# Reading a minibinder interface, side chain by side chain

A tryptophan sits on a strand of our target, a nuclear transport factor 2 family protein from Flavobacterium, and a long loop of a 92-residue minibinder lies against it.

Target sequence: MNDIQNILDSTFPFVESLLKEYGEFYPLASAINSDGKVEQILLEEDEEIDFPESVSVLGELKKELRWRKNDFKAVAIFYDVNLKENNTSAIAVSVEHEREKEAFIFYYPYQLIDGNLVYGESWKVVAEMQIFGN

Starting binder: SESRKNFLKFQELSQESAAILQSEEGAEVLAYLKANSPYAAASASEPKVSEEHAGLAKDPEGNPFLDLRGGALADRSPEELEEFFRRLLQLR

Predicted structure:
Amino acid sequence: MNDIQNILDSTFPFVESLLKEYGEFYPLASAINSDGKVEQILLEEDEEIDFPESVSVLGELKKELRWRKNDFKAVAIFYDVNLKENNTSAIAVSVEHEREKEAFIFYYPYQLIDGNLVYGESWKVVAEMQIFGN
Amino acid sequence: SESRKNFLKFQELSQESAAILQSEEGAEVLAYLKANSPYAAASASEPKVSEEHAGLAKDPEGNPFLDLRGGALADRSPEELEEFFRRLLQLR
């Protein structure tokens, strides 16, 4: 069973629907727990965050994943970006798998045309491990 | 504040969505999505590696090649989010 595909299957539809309904989404993180199930990462209530900015949410998700890294076999963070070169929106998925010692960022370019979500060709890039590194 | 409450509700809905999509009840929805929707990323294996986009290998914060988006959910009510979520998973 492909852990990263399981994360995508359980999480991507939620991301896609947020895009269709609202045009963007907050960063969110998923992980494969020790039972082999997908677990969504929930940030605890924090009185310092009254109106969370996406960059702050992303940072907190990374901190939580690092803190709990021994609980997980694989992790993914989903975030919404604009690619400046072509002014193209994309879903970015930063993935790491502990045993494979690999990190990638998947990019799924998209457009919202009359309320319809249309994807372009996707790709991935090799990234540095940030959660399971060292 | 209302924004924090909405964010916390968003997180709970994300957890509920993932649980449903991993269940037997969600398998039919997922199969349909893989076969018929713009959910192309979930129906395909991994994307191909691109060496042309090495600058995109870094975090979005401070990255000159991209801007991080998001935040629109702060203005949504918990009730609105719950209804939207139910439509997504074909629970209606």
């Amino acid at each position: 069973m492909n852990d990263i595909q399981n994360i995508l299957d359980s999480t991507f539809p939620f991301v896609e629907s947020l895009l269709k309904e609202y045009g963007e989404f907050y960063p969110l993180a998923s992980a494969i727990n020790s039972d082999g199930k997908v677990e969504q990462i929930l940030l605890e209530e924090d009185e310092e965050i009254d109106f969370p900015e996406s960059v702050s949410v992303l940072g907190e998700l990374k901190k939580e994943l690092r803190w709990r890294k021994n609980d997980f076999k694989a992790v993914a963070i989903f975030y919404d970006v604009n690619l400046k070169e072509n002014n193209t929106s994309a879903i970015a998925v930063s993935v790491e798998h502990e045993r494979e010692k690999e990190a990638f960022i998947f990019y799924y370019p998209y457009q919202l045309i009359d309320g319809n979500l249309v994807y372009g060709e996707s790709w991935k890039v090799v990234a540095e491990m940030q959660i399971f590194g060292n | 504040s209302e924004s924090r409450k909405n964010f916390l509700k968003f997180q709970e809905l994300s957890q509920e969505s993932a649980a449903i999509l991993q269940s037997e009840e969600g398998a039919e929805v997922l199969a349909y999505l893989k076969a018929n929707s713009p959910y192309a990323a979930a129906s395909a294996s991994e994307p191909k590696v691109s060496e042309e986009h090495a600058g995109l290998a870094k975090d979005p914060e401070g990255n000159p090649f991209l801007d991080l988006r998001g935040g629109a959910l702060a203005d949504r009510s918990p009730e609105e989010l719950e209804e939207f979520f139910r439509r997504l998973l074909q629970l209606r």

That tryptophan is target W123. Each step mutates the baseline, meaning the best binder so far. All structures and binding changes here are computational predictions, not observations.

## 1. Positions 68 and 71

This step pairs L to F at position 68 with G to H at position 71. The leucine rests against target S54, V55, L58 and Y79, while the glycine only grazes the target. The predicted verdict is neutral, so the baseline stays. Binder F68 keeps the same partners and H71 reaches target E53 and S54, without net benefit.

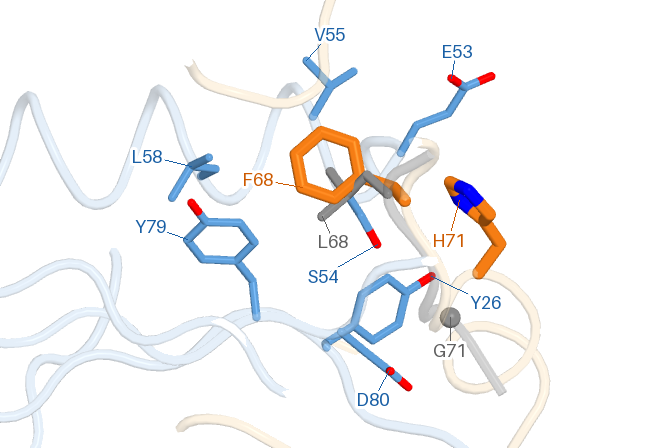
Mutations at 68 (L to F) and 71 (G to H) near target S54 and Y79, with old side chains gray, new ones orange and target residues blue. Each close-up shows one of several predicted models, with close polar atoms joined by dashes; the text follows the consensus of the predictions, so the two can differ.

## 2. Positions 3 and 8

The first helix takes S to R at position 3 and L to R at position 8, which touch target F51 and E45 respectively. Predicted binding moves upward, and both mutations carry forward. Those contacts persist, and binder R8 adds a hydrogen bond to the target's L43 backbone. Positive charge may suit this acidic stretch, though neither arginine is tested alone.

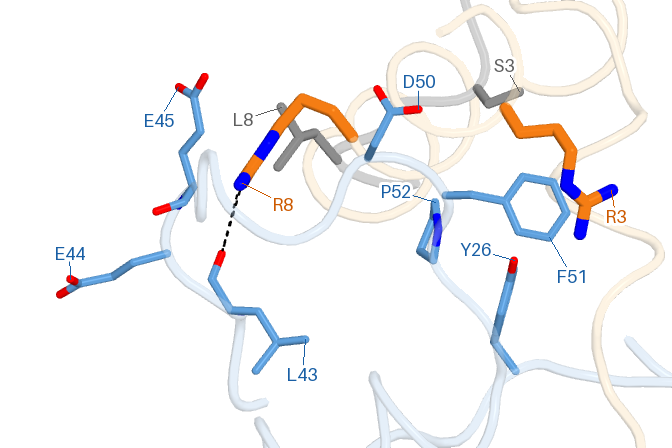
Arginines replacing binder S3 and L8, near target L43, E45 and F51.

## 3. Position 39

Y to E at position 39 replaces a residue that hydrogen-bonds to target Q5 and nestles among L8, F12, Y108 and Y119. Predicted binding drops sharply. The glutamate merely brushes target Y119, probably because a short, charged side chain suits this hydrophobic patch poorly.

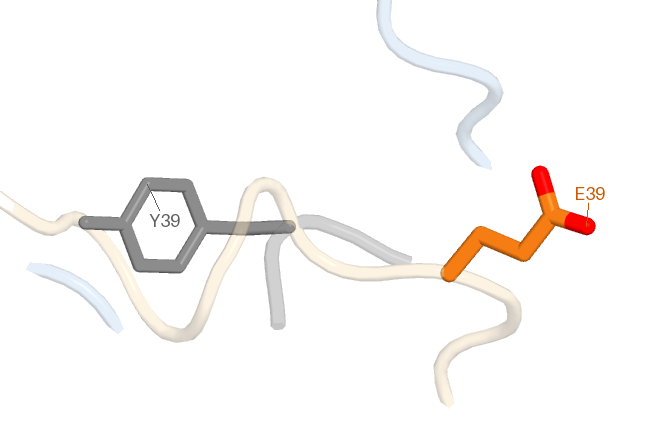
Y to E at position 39, with the old binder overlaid on the new pose.

## 4. Position 48

K to L at position 48 alters a loop residue whose backbone pairs with that of target K124. In the model, this binder falls far short of the baseline. No reliable pose emerges, which a backbone contact alone does not explain.

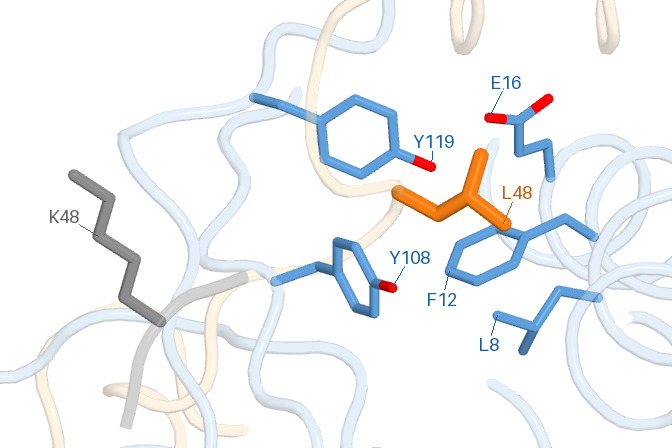
K to L at position 48, overlaid on the earlier pose near target F12 and Y108.

## 5. Position 37

S to Y at position 37 replaces a hydrogen-bond partner of target E16. The computed verdict is unfavorable. The tyrosine leans on target K20 instead, apparently a poor trade for that bond.

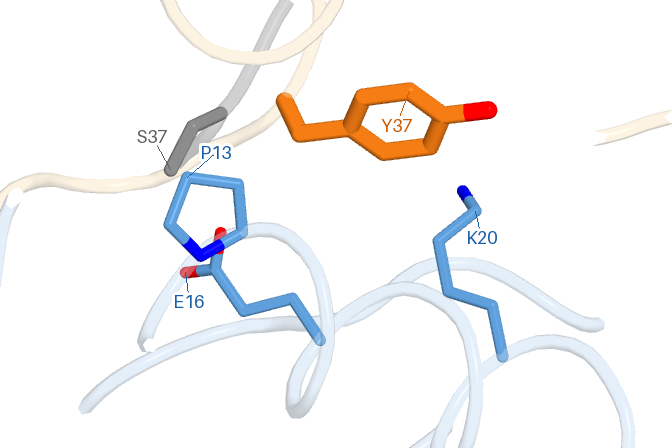
S to Y at position 37, near target P13, E16 and K20.

## 6. Positions 3 and 46

R to K at position 3 accompanies E to P at position 46. The arginine touches target F51, and the glutamate forms a salt bridge with target K124. Predicted binding shows no clear movement, and the baseline stays. Lysine keeps the contact, and new packing by neighboring loop residues may offset the lost bridge.

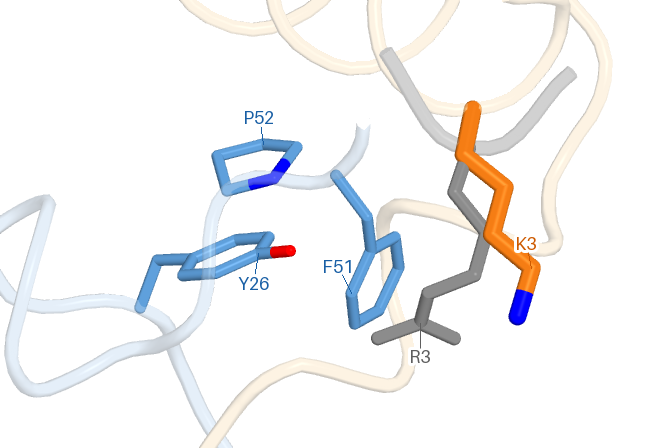
R to K at position 3, near target F51.

## 7. Positions 48 and 53

K to Q at position 48 and H to S at position 53 change residues that meet the target's K124 backbone and W123 respectively. Modelled binding drops steeply. The pose shifts, with binder Q48 against target E121 and W123, and the serine off the tryptophan. Step 4 suggests position 48 is sensitive, but either mutation could contribute.

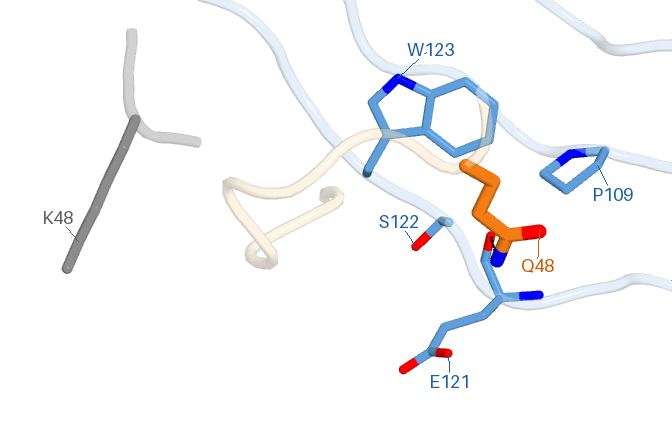
K to Q at position 48 near target E121 and W123, with the old binder overlaid on the new pose.

## 8. Position 70

G to L at position 70 adds a side chain where the binder's backbone hydrogen-bonds to target E24. This variant is predicted to underperform the baseline. The bond disappears and leucine makes only glancing contact, so the loop may need glycine's flexibility.

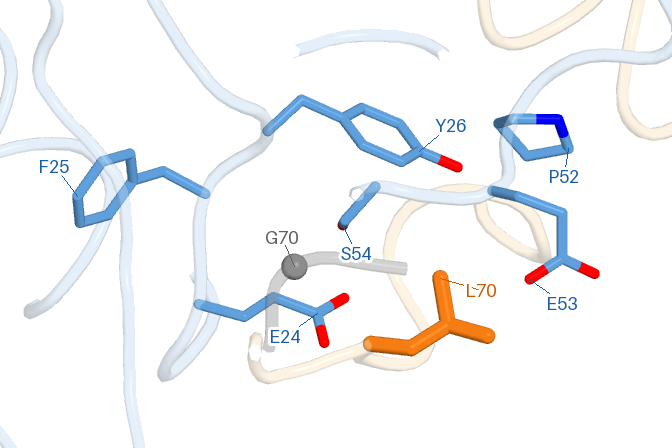
G to L at position 70, near target E24, E53 and S54.

## 9. Positions 53 and 66

H to F at position 53 comes with L to I at position 66, residues that touch target W123 and V81 respectively. The predicted verdict is strongly unfavorable. In a shifted pose, phenylalanine still meets the tryptophan, but isoleucine finds no stable partner. Its branching may fit poorly, though the two effects cannot be separated.

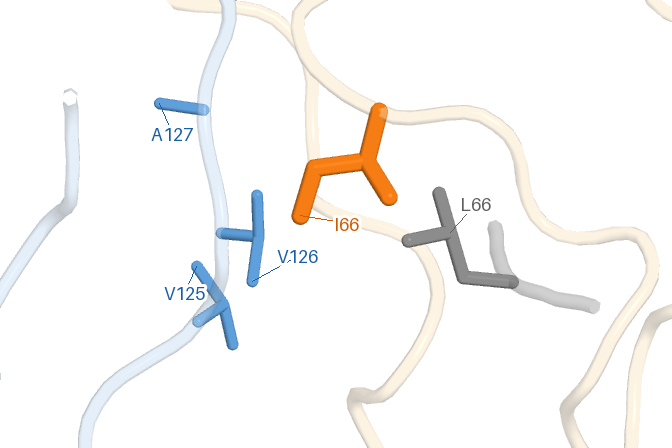
L to I at position 66 near target V125, V126 and A127, with the old binder overlaid on the new pose.

## 10. Position 84

F to D at position 84 replaces a ring lying across target S17, L18, E21 and Y22. Predicted binding heads downward. Aspartate covers less of that helix and puts negative charge beside target E21, both likely costs.

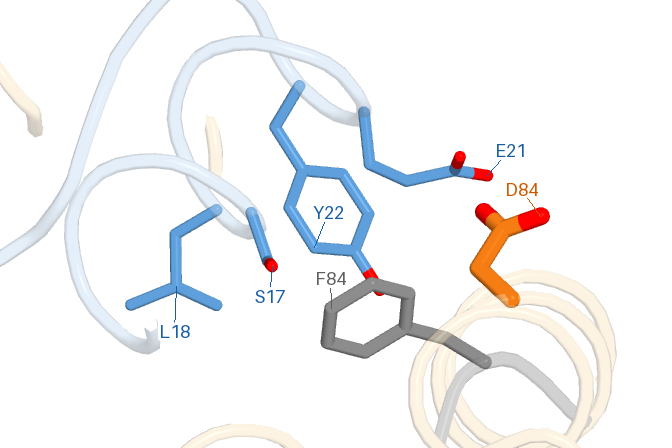
F to D at position 84, near target E21 and Y22.

## 11. Positions 3 and 49

R to S at position 3 joins V to D at position 49, changing residues that touch target F51 and K124 respectively. Expected binding falls sharply. The pose shifts, and neither new residue holds a steady contact. The starting binder accommodates serine, so aspartate is the likelier cause, though it is not tested alone.

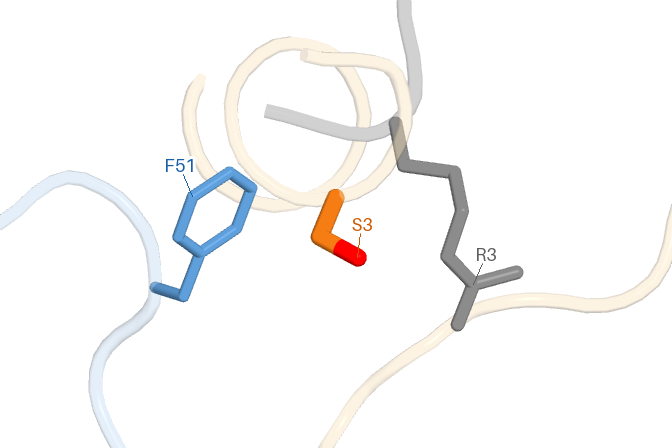
R to S at position 3 near target F51, with the old binder overlaid on the new pose.

## 12. Positions 3 and 38

R to W at position 3 and P to K at position 38 replace residues resting on target F51 and Y119 respectively. The variant trails the baseline in predicted binding. Both contacts survive, leaving no clear explanation.

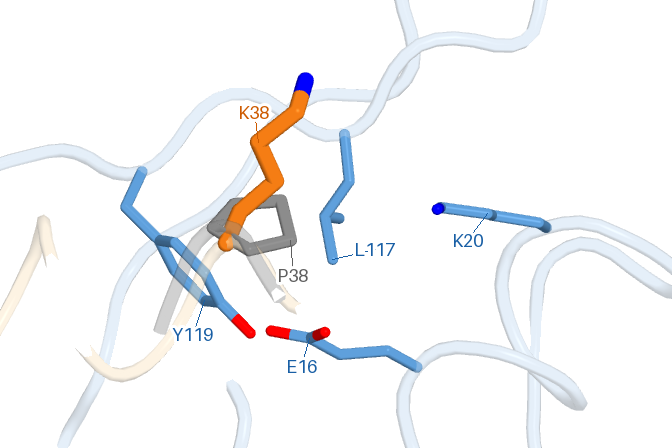
P to K at position 38, near target E16 and Y119.

## 13. Position 15

Q to V at position 15 changes a helix residue touching target L42. The predicted verdict is favorable, and valine joins the baseline. It meets both Q40 and L42 on the target, suggesting that a compact, nonpolar group fits this surface better.

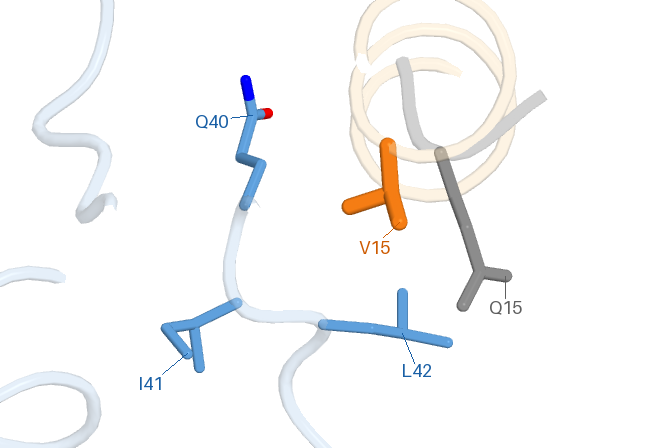
Q to V at position 15, near target Q40 and L42.

## 14. Position 11

Q to V at position 11 changes a residue that touches target L42 and L43 and hydrogen-bonds to the latter's backbone. The computed direction for binding is downward. Valine keeps only the packing against target L43. Unlike position 15, this site seems to use glutamine's reach and polar tip.

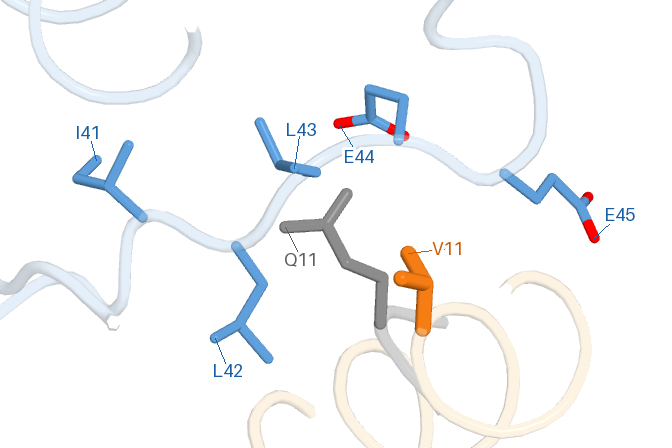
Q to V at position 11, near target L42 and L43.

## 15. Position 84

F to V at position 84 revisits the ring spanning target S17, L18, E21 and Y22. Predicted binding drops. Valine reaches only the last two. Since it is uncharged, lost coverage may underlie both this result and step 10.

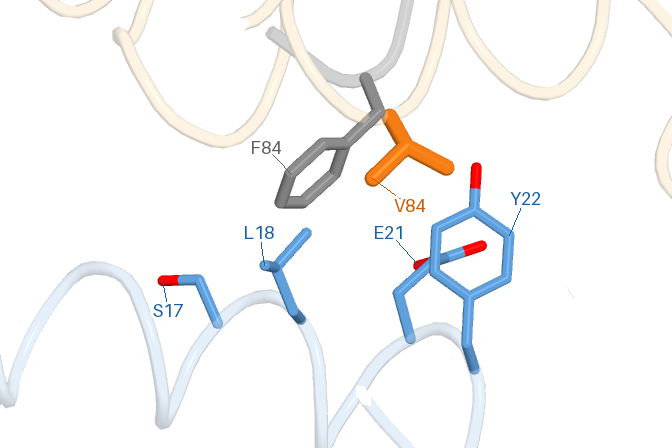
F to V at position 84, near target L18 and Y22.

## 16. Positions 53 and 68

H to A at position 53 is paired with L to P at position 68. The histidine touches target W123, and the leucine target S54, V55, L58 and Y79. The binder is predicted to lag far behind the baseline. The model cannot place it with confidence. Proline may distort the binder's strand, and losing the histidine ring could also matter.

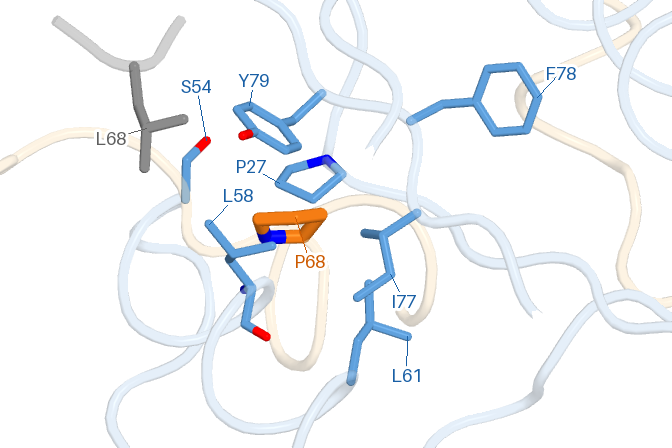
L to P at position 68, overlaid on the earlier pose near target L58 and Y79.

## 17. Positions 7 and 84

F to M at position 7 accompanies F to L at position 84. The first ring touches target Y26, P52 and V57, and the second target S17, L18, E21 and Y22. The modelled verdict is strongly unfavorable. Methionine loses target V57 and leucine loses target S17, suggesting that hydrophobicity cannot replace ring shape at one or both sites.

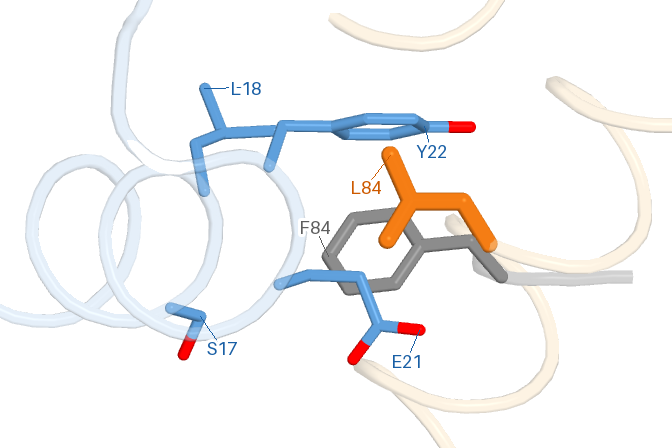
F to L at position 84, near target S17 and L18.

## 18. Position 18

A to F at position 18 enlarges a residue touching only target Q40. Predicted binding moves upward, making this the new baseline. The ring also reaches target S10, T11, F14, V38 and E39, apparently filling space between a helix and a strand.

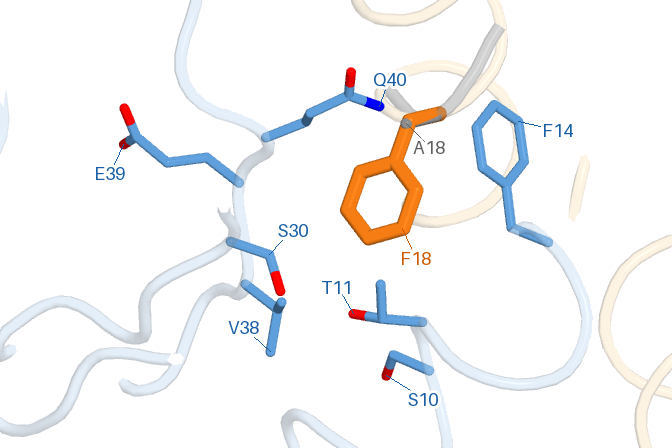
A to F at position 18, near target T11, F14 and V38.

## 19. Position 71

G to M at position 71 changes a residue that skims target E24, Y26 and S54. Predicted binding stays level, and the baseline is kept. Methionine touches target E53 and S54, and its backbone hydrogen-bonds to target Y26. As in step 1, extra contact here brings no evident gain.

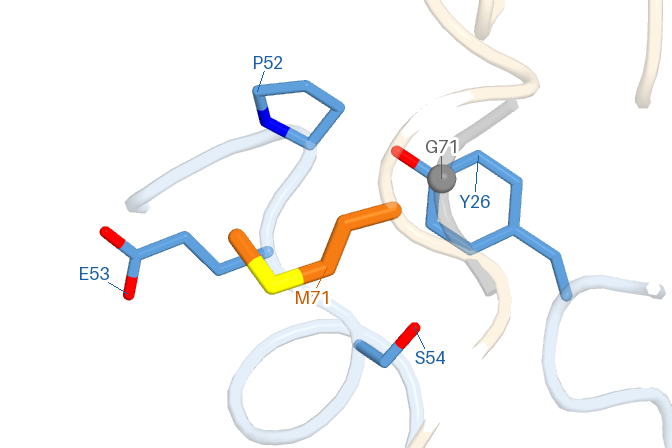
G to M at position 71, near target Y26, E53 and S54.

## What this target wants

The best design comes from step 18 and carries R3, R8, V15 and F18. It ranks far above the start in predicted binding, with a confidently modelled interface.

Final binder: SERRKNFRKFQELSVESFAILQSEEGAEVLAYLKANSPYAAASASEPKVSEEHAGLAKDPEGNPFLDLRGGALADRSPEELEEFFRRLLQLR

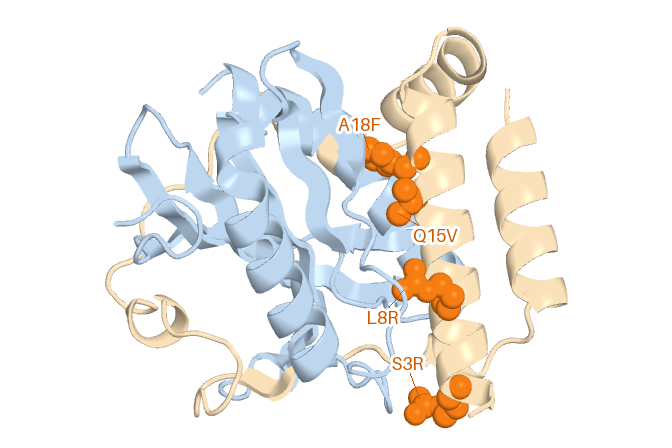
The final complex, with the target pale blue, the binder pale orange and side chains changed from the start as orange spheres.

The predictions favor aromatic rings at binder positions 18, 39 and 84, and possibly 7, each spanning several target residues. Along the first helix, they prefer compact valine at 15, polar glutamine at 11, and the arginine pair at 3 and 8 beside the target's acidic loop.

Elsewhere on the binder, they favor keeping a small hydrogen-bonding residue at 37, lysine at 48 and glycine at 70. Binder V49, H53, L66 and L68 also look worth keeping, although that evidence comes from paired mutations and position 68 appears to tolerate phenylalanine.

They argue against acidic residues at 39 or 84, a smaller side chain at 84, and bulk at 37 or 70. Added size is predicted to help where there is room to fill, as at 18, and to do little at 71.